User: The target is Protein VAC14 homolog.

Target sequence: MQIKHVIQTLSQEFALSQHPHSRKGGLIGLAACSIALGKDSGLYLKELIEPVLTCFNDADSRLRYYACEALYNIVKVARGAVLPHFNVLFDGLSKLAADPDPNVKSGSELLDRLLKVFVLGLRLYF

Starting antibody Fv, numbered sequentially along each chain: VH: QVQLVQSGAELKKPGSSVKVSCKASGYTFTDNNINWVKQAPGQGLEWIGRIDPEEDETHYNQDFKDKATLTVDKSTNTAYMELSSLRSEDTAVYYCARYKKQALGDWGQGTLVTVSS VL: DIQMTQSPSTLSASVGDRVTITCKASENILSQLSWYQQKPGKAPKLLIYGISNLQTGVPSRFSGSGSGTDFTLTISSLQPDDFATYYCGQSLSIPYTFGQGTKVEVK

Predicted complex (target, then binder):
């Protein structure tokens, strides 16, 4: 079974489901898939992050929080491979930083600090 | 074989209300959100809101928050939209649609509501 | 709210022509873009979901492409059944929004 097919199933059938429990499971599954891929997660990063970023627009603040946690884990594993995706990640962060839910705001601050570590690290070497 | 069958056309006077029905068949009714869409004569599509038939949870376009009320009857697999305090600009065809796979995949045939004095 | 802008508003074409309709979102909508066909007096019909996925029963002459904010619906060889109005729609965030429509009519 191809890795891309597994990611697409987690996305289409779970993270993008209209049922909240399925969306939570999909977010957990996408993060777990990223962790299992390790360094290879960079090859599938668009497919991993896009369904998670979609959930940043969830009407349910708990799902927005789970999405932020999932993205944190994906970014942590991918490290510098996130750089080509910085604009879309930053746009997502900007939405969560303005979120009315304080738990979502707090999660966005952790993710912001993580992204800054990788961006600053790359710039210092180049 | 998914079908959404809507109630018939309505002619209403300003200030009255109307309740449009949308009977679903060919799938498990509680599996998918029902969305409602307005199309005024010669105009495009405007999303009104959605309802989760399992949780009875609703979300509305802010423009319709004080106009439309969405409900479901799980025992008859039927969704309802009630429009209150009708005005001439409420004249339109109203559609129900099933949300699945990130899109509105199945549509009712539409219900024309005409508001005229 | 996310605004969806289609172009052109009206397109005159002949059977056999390659038809291209574009849709622009006011902000990045990721892959949450769908295309609908509507004929007079009929409900809209879903053609494409998730930018490029053909709905079951939709002819292969229809295709979708694009990313982020810029999207395209292509009809490779226009057929008589394809004269209709086409809408793009986004489902990233509520309120869901649609383009203003593109009418494809006989040249």
């Amino acid at each position: 079974m191809q890795i891309k097919h597994v990611i697409q199933t987690l996305s289409q059938e779970f993270a993008l489901s209209q049922h909240p429990h399925s969306r939570k499971g999909g977010l957990i599954g996408l993060a777990a898939c990223s962790i299992a891929l390790g360094k290879d997660s960079g090859l599938y990063l668009k497919e991993l992050i896009e369904p998670v970023l979609t959930c940043f627009n969830d009407a349910d603040s708990r799902l927005r929080y789970y999405a932020c946690e999932a993205l944190y884990n994906i970014v942590k594993v991918a490290r510098g491979a996130v750089l080509p995706h910085f604009n879309v990640l930053f746009d997502g962060l900007s939405k969560l930083a303005a979120d009315p839910d304080p738990n979502v705001k707090s999660g966005s601050e952790l993710l912001d600090r993580l992204l800054k570590v990788f961006v600053l690290g790359l710039r210092l070497y180049f | 074989q998914v079908q959404l069958v809507q109630s018939g056309a309505e002619l209403k006077k300003p200030g009255s209300s109307v309740k449009v029905s949308c009977k679903a068949s060919g799938y498990t009714f509680t599996d998918n959100n029902i969305n409602w869409v307005k199309q005024a004569p010669g105009q495009g599509l405007e999303w009104i809101g959605r309802i989760d038939p399992e949780e009875d949870e609703t979300h509305y376009n802010q423009d319709f928050k004080d106009k439309a009320t969405l409900t479901v009857d799980k025992s008859t697999n039927t969704a309802y939209m009630e429009l209150s305090s009708l005005r001439s600009e409420d004249t339109a065809v109203y559609y129900c649609a099933r949300y699945k796979k990130q899109a509105l995949g199945d549509w009712g045939q539409g219900t024309l509501v005409t508001v005229s004095s | 709210d996310i605004q969806m802008t289609q172009s052109p508003s009206t397109l005159s074409a002949s059977v056999g022509d390659r038809v291209t309709i574009t849709c622009k979102a006011s902000e990045n909508i990721l892959s949450q873009l769908s295309w609908y066909q509507q004929k007079p007096g009929k409900a809209p019909k879903l053609l494409i979901y998730g930018i490029s996925n053909l709905q079951t029963g939709v002819p292969s002459r229809f295709s979708g492409s694009g990313s982020g904010t810029d999207f395209t619906l292509t009809i490779s060889s226009l057929q008589p059944d394809d004269f209709a109005t086409y809408y793009c729609g986004q489902s990233l965030s509520i309120p869901y929004t649609f383009g203003q429509g593109t009418k494809v009519e006989v040249k």

All structures and binding effects here come from computational prediction, not laboratory measurement.

The first step is light-chain S31I, in CDR-L1, where the serine hydrogen-bonds to target E50. How would predicted binding shift?

Model: It would likely weaken, so the starting design remains the reference. No reliable binding pose emerges. Isoleucine probably suits this spot poorly because it puts a hydrophobic group beside a charged carboxylate.

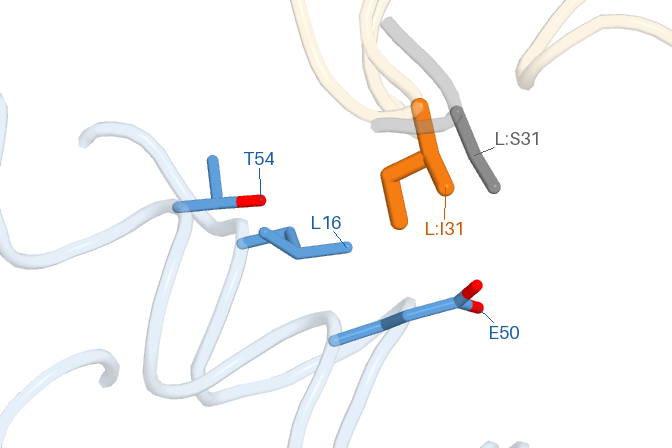
Light-chain S31I near target L16, E50 and T54, with the old side chain gray, the new one orange and target residues blue. Each close-up shows one of several predicted models, with close polar atoms joined by dashes; a bond that most other predictions lack is treated as absent in the text.

User: Next come light-chain S31P, L92V and S93N. S31 bonds to target E50; in CDR-L3, L92 rests against target T54 and N57, and S93 against N57. Is this a predicted improvement?

Model: No, a large predicted regression, with the antibody's placement uncertain. Proline may distort CDR-L1, but the substitutions cannot be judged separately.

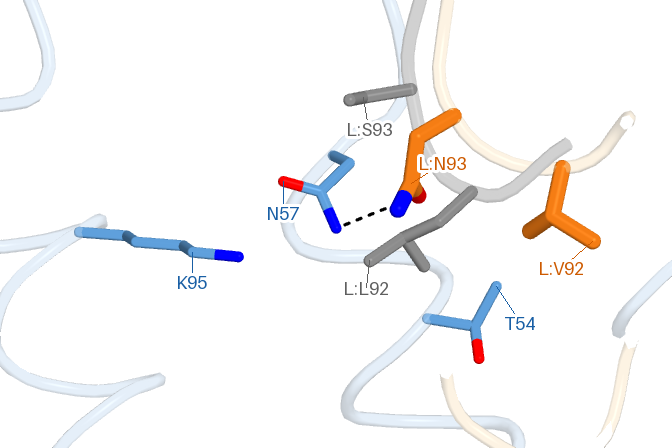
Light-chain L92V and S93N with target T54, N57 and K95.

User: Take light-chain S93H alone, replacing the serine against target N57. Would it be expected to bind weaker or stronger than the reference?

Model: Much weaker, most likely. The prediction settles on no dependable arrangement. The space beside target N57 may be too tight for a ring.

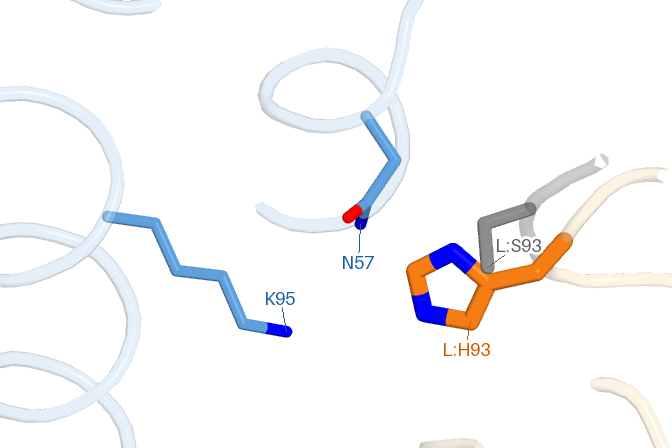
Light-chain S93H with target N57 and K95.

User: This step combines heavy-chain D31Q and N33E, in CDR-H1, with light-chain L92T. D31 has a backbone hydrogen bond with target H19, N33 lies against target Q18, and L92 meets target T54 and N57. If built, would it beat the reference?

Model: Probably not; it is predicted to fall far short, without a trustworthy pose. Both chains change together, so the cause is unresolved.

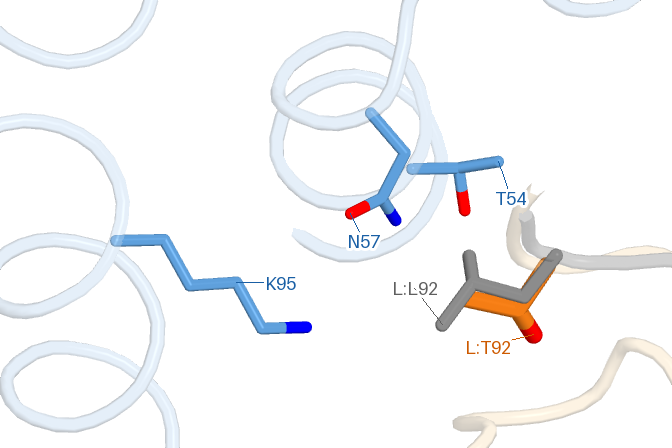
Light-chain L92T with target T54, N57 and K95.

User: Predict how affinity moves with heavy-chain D31Y alone, at the backbone hydrogen bond with target H19.

Model: Downward; affinity likely drops. The binding geometry is uncertain, but a bulky ring might disturb the loop's approach to target H19.

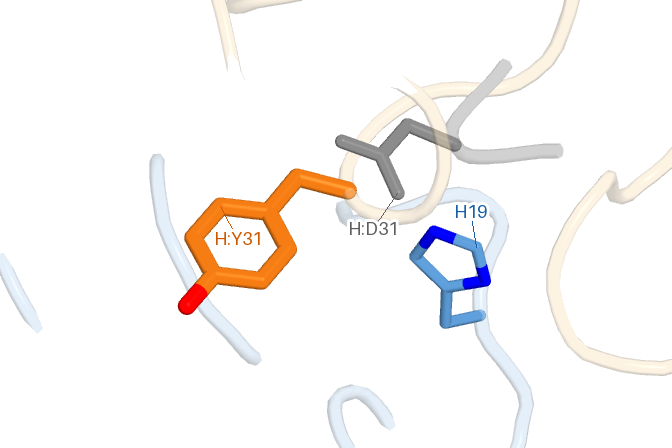
Heavy-chain D31Y with target H19.

User: Consider heavy-chain N32D, N33D and Q102L. N32 grazes target Q18 and N33 rests on it, while Q102, in CDR-H3, hydrogen-bonds to target Q12 and contacts L16. How would modelled binding respond?

Model: It would likely weaken sharply, and no convincing complex forms. Leucine cannot make the glutamine's side-chain hydrogen bond, and the aspartates concentrate negative charge in CDR-H1. Either could contribute.

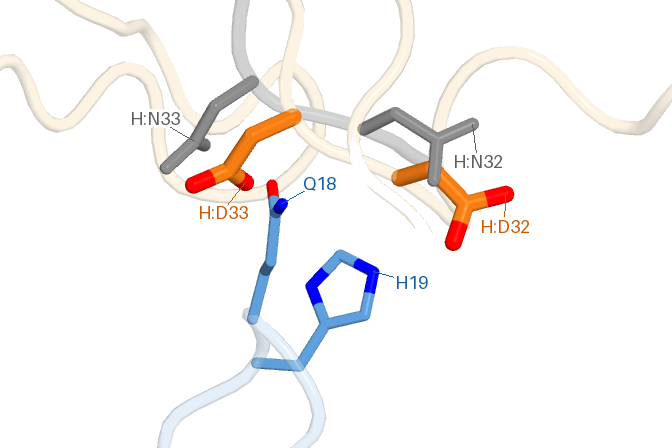
Heavy-chain N33D and N32D with target Q18 and H19.

User: Now heavy-chain N32H and Y99L join light-chain S31R. N32 and Y99, the latter in CDR-H3, only brush target Q18; S31 bonds to target E50. Does predicted binding improve?

Model: No; it is predicted to be about the same, so the reference stays. Heavy-chain H32 still skims target Q18, while L99 sits more firmly against it. Light-chain R31 lies along target E50 but approaches the similarly charged target K46. Gains and costs may cancel.

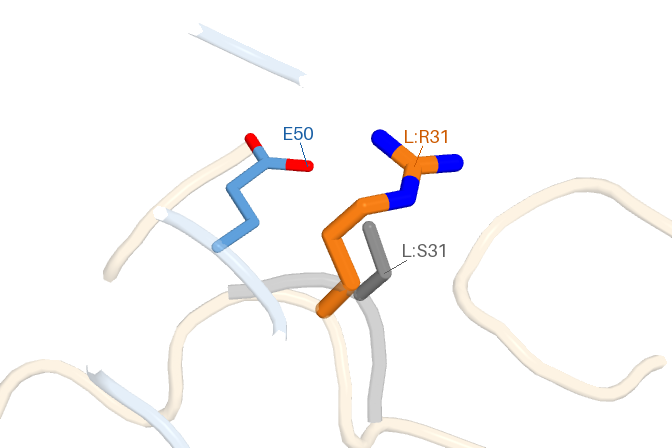
Light-chain S31R with target E50.

User: Would light-chain S31K alone, replacing that hydrogen-bonding serine at target E50, bind weaker or stronger in the prediction?

Model: Probably neither; roughly equal. The lysine contacts target E50 and forms a salt bridge with it, but also nears target K46. Repulsion plausibly offsets the attraction, which would fit the arginine result too.

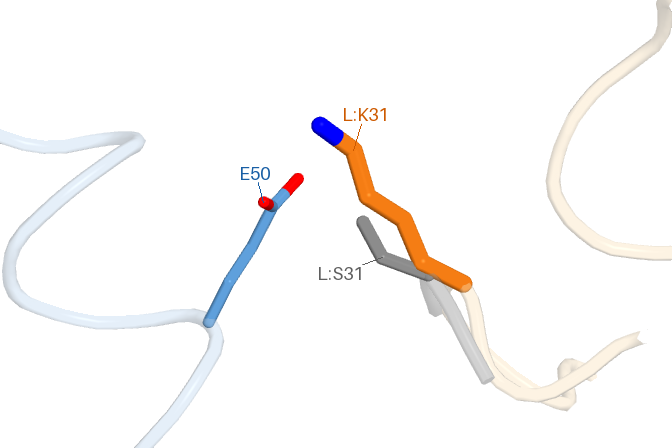
Light-chain S31K with target E50.

User: Light-chain L92Y replaces the leucine against target T54 and N57. Would that variant be expected to beat the reference?

Model: Probably not; it would fall short, with no well-defined pose. The larger ring may be hard to accommodate with the surrounding residues unchanged.

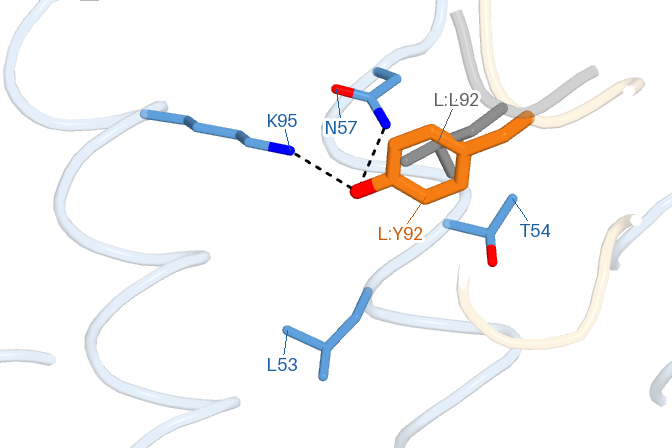
Light-chain L92Y with target L53, T54, N57 and K95.

User: Predict the affinity shift for heavy-chain Y99I with light-chain L30P and S93E. Y99 grazes target Q18, L30 in CDR-L1 leans on target L53 and T54, and S93 meets target N57.

Model: Steeply downward, most likely, and the docking is unreliable. Proline could sacrifice hydrophobic contact and glutamate could crowd target N57, though neither effect is isolated.

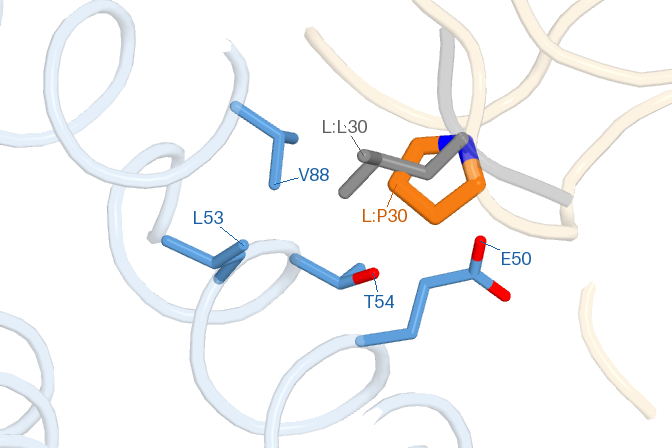
Light-chain L30P, with the variant overlaid on the earlier design's pose, beside target E50, L53, T54 and V88.

User: What happens to predicted binding with heavy-chain N33Q plus light-chain Q32I and S93Y? The original residues contact target Q18, T54 and N57, respectively.

Model: It would likely weaken greatly, leaving no credible pose. A ring at light-chain 93 echoes the histidine result, but the other substitutions may share responsibility.

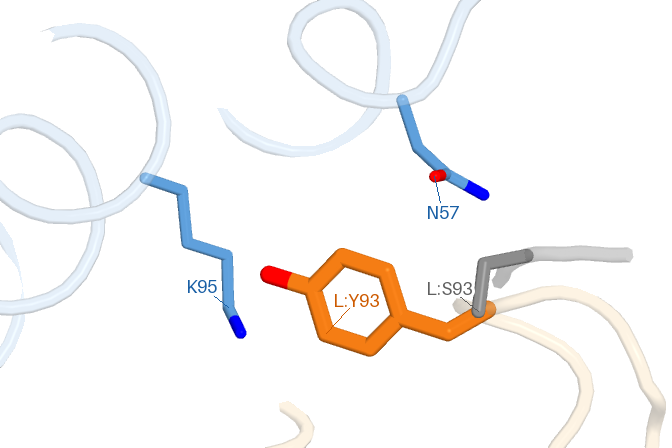
Light-chain S93Y with target N57 and K95.

User: Light-chain L92Y returns, now with heavy-chain D31N and N33S. L92 contacts target T54 and N57, D31 has its backbone bond with target H19, and N33 meets target Q18. Is this a predicted improvement?

Model: No; computed binding is about level with the reference. Light-chain Y92 rests on target T54 and N57 and hydrogen-bonds to N57 and K95, while light-chain L30 loses target T54.

Heavy-chain S33 hydrogen-bonds to target Q18. Heavy-chain N31 now only brushes target H19, which bonds to heavy-chain D52 instead. Heavy-chain R50 reaches target Q18 but nears the like-charged target R23. Since L92Y alone ranks lower, the heavy-chain substitutions appear to compensate.

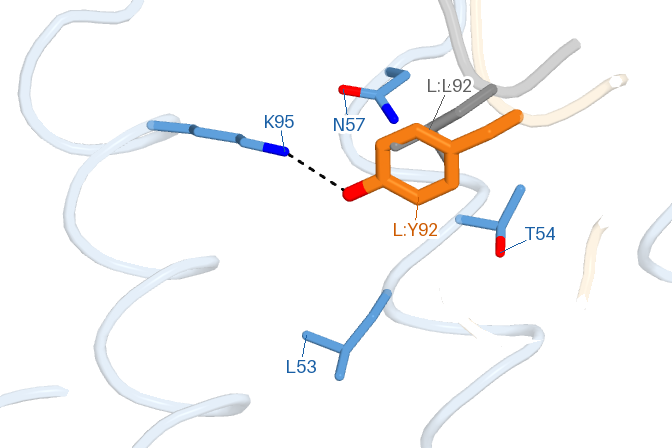
Light-chain L92Y with target L53, T54, N57 and K95.

User: Next are heavy-chain R50S and K100R with light-chain L92A. R50, in CDR-H2, grazes target A59; K100, in CDR-H3, has no steady contact; L92 rests on target T54 and N57. Is predicted binding weaker or stronger?

Model: Stronger, most likely, and all three carry forward into the new reference. Heavy-chain R100 forms a salt bridge with target E13, S50 lightly touches target Q18, and light-chain A92 makes a backbone hydrogen bond with target N57.

Heavy-chain D52 also bonds to target H19, and heavy-chain Y99 bonds to the backbone of target L16 and contacts S17. Light-chain E27 loses its salt bridge with target K95, and light-chain S31 its bond to target E50. The new charge pair and smaller side chains may allow closer seating, but no single substitution can take the credit.

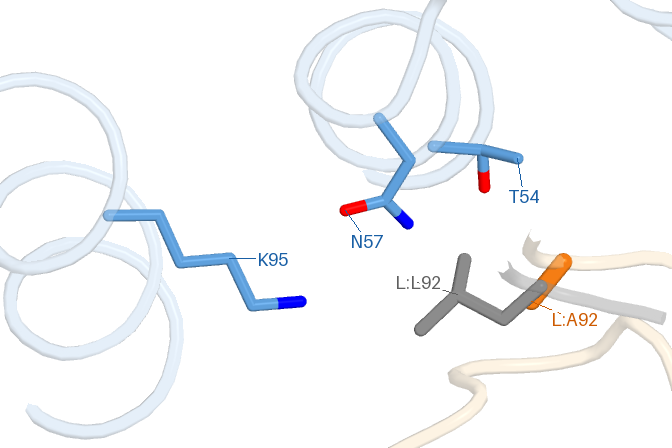
Light-chain L92A with target T54, N57 and K95.

User: Heavy-chain H59E changes a CDR-H2 histidine that just brushes target A59. If built, would it be expected to beat this reference?

Model: Most likely, yes, and it becomes the reference. The glutamate also makes only glancing contact with target A59. Light-chain E27 regains its salt bridge with target K95, while heavy-chain E54 loses its hydrogen bond and packing with target H19. The local contacts do not explain the gain.

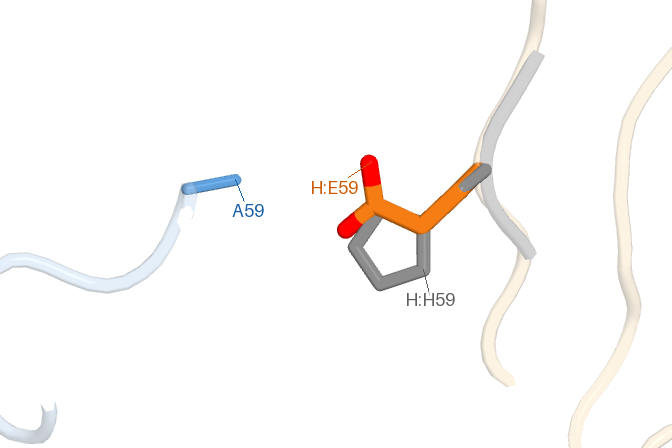
Heavy-chain H59E with target A59.

User: Predict the direction of affinity for light-chain L30Y, replacing the leucine against target L53 and T54.

Model: Upward; affinity likely rises, and the substitution is kept. Tyrosine retains those contacts and extends to target E50 and V88. Its broad ring probably covers more of this partly hydrophobic helical surface.

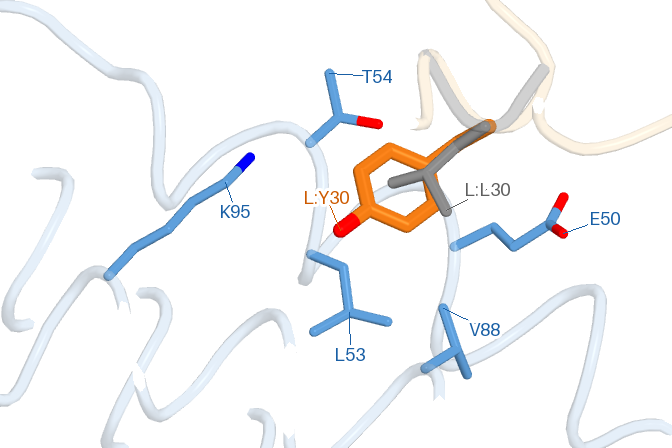
Light-chain L30Y with target E50, L53, T54, V88 and K95.

User: Which design is best overall, and what does this target want?

Model: The best carries heavy-chain R50S, H59E and K100R with light-chain L30Y and L92A. It is predicted to bind far better than the start, with a confidently modelled interface.

Final sequence: VH: QVQLVQSGAELKKPGSSVKVSCKASGYTFTDNNINWVKQAPGQGLEWIGSIDPEEDETEYNQDFKDKATLTVDKSTNTAYMELSSLRSEDTAVYYCARYRKQALGDWGQGTLVTVSS VL: DIQMTQSPSTLSASVGDRVTITCKASENIYSQLSWYQQKPGKAPKLLIYGISNLQTGVPSRFSGSGSGTDFTLTISSLQPDDFATYYCGQSASIPYTFGQGTKVEVK

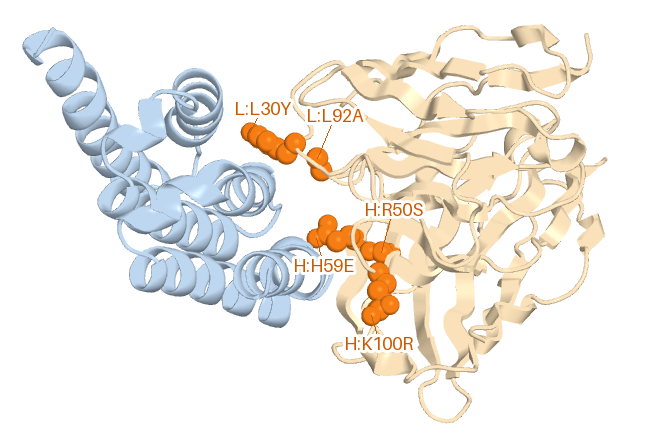
The final complex, with the target pale blue, the binder pale orange and side chains that differ from the start as orange spheres.

The predictions favor polar partners for the target's Q18–H19 loop. Heavy-chain N35 and light-chain Y96 hydrogen-bond to Q18, heavy-chain N33 and Y99 rest against it, and heavy-chain D52 and the D31 backbone hold H19. On the adjoining helix, heavy-chain R100 supplies positive charge for target E13, and Q102 a hydrogen bond for target Q12.

In the light chain, they favor an aromatic residue at 30 over target E50, L53, T54 and V88, and an acid at 27 facing target K95. Small residues at 92 and 93 suit target N57, though alanine's own contribution is not isolated. Heavy-chain 59 favors glutamate over histidine, for unclear reasons.

They disfavor histidine at light-chain 93, isoleucine at light-chain 31, and tyrosine introduced alone at heavy-chain 31 or light-chain 92. CDR-L1 prolines appear only in combinations that fare poorly. Positive charge at light-chain 31 brings no predicted gain, probably because target K46 sits close to E50.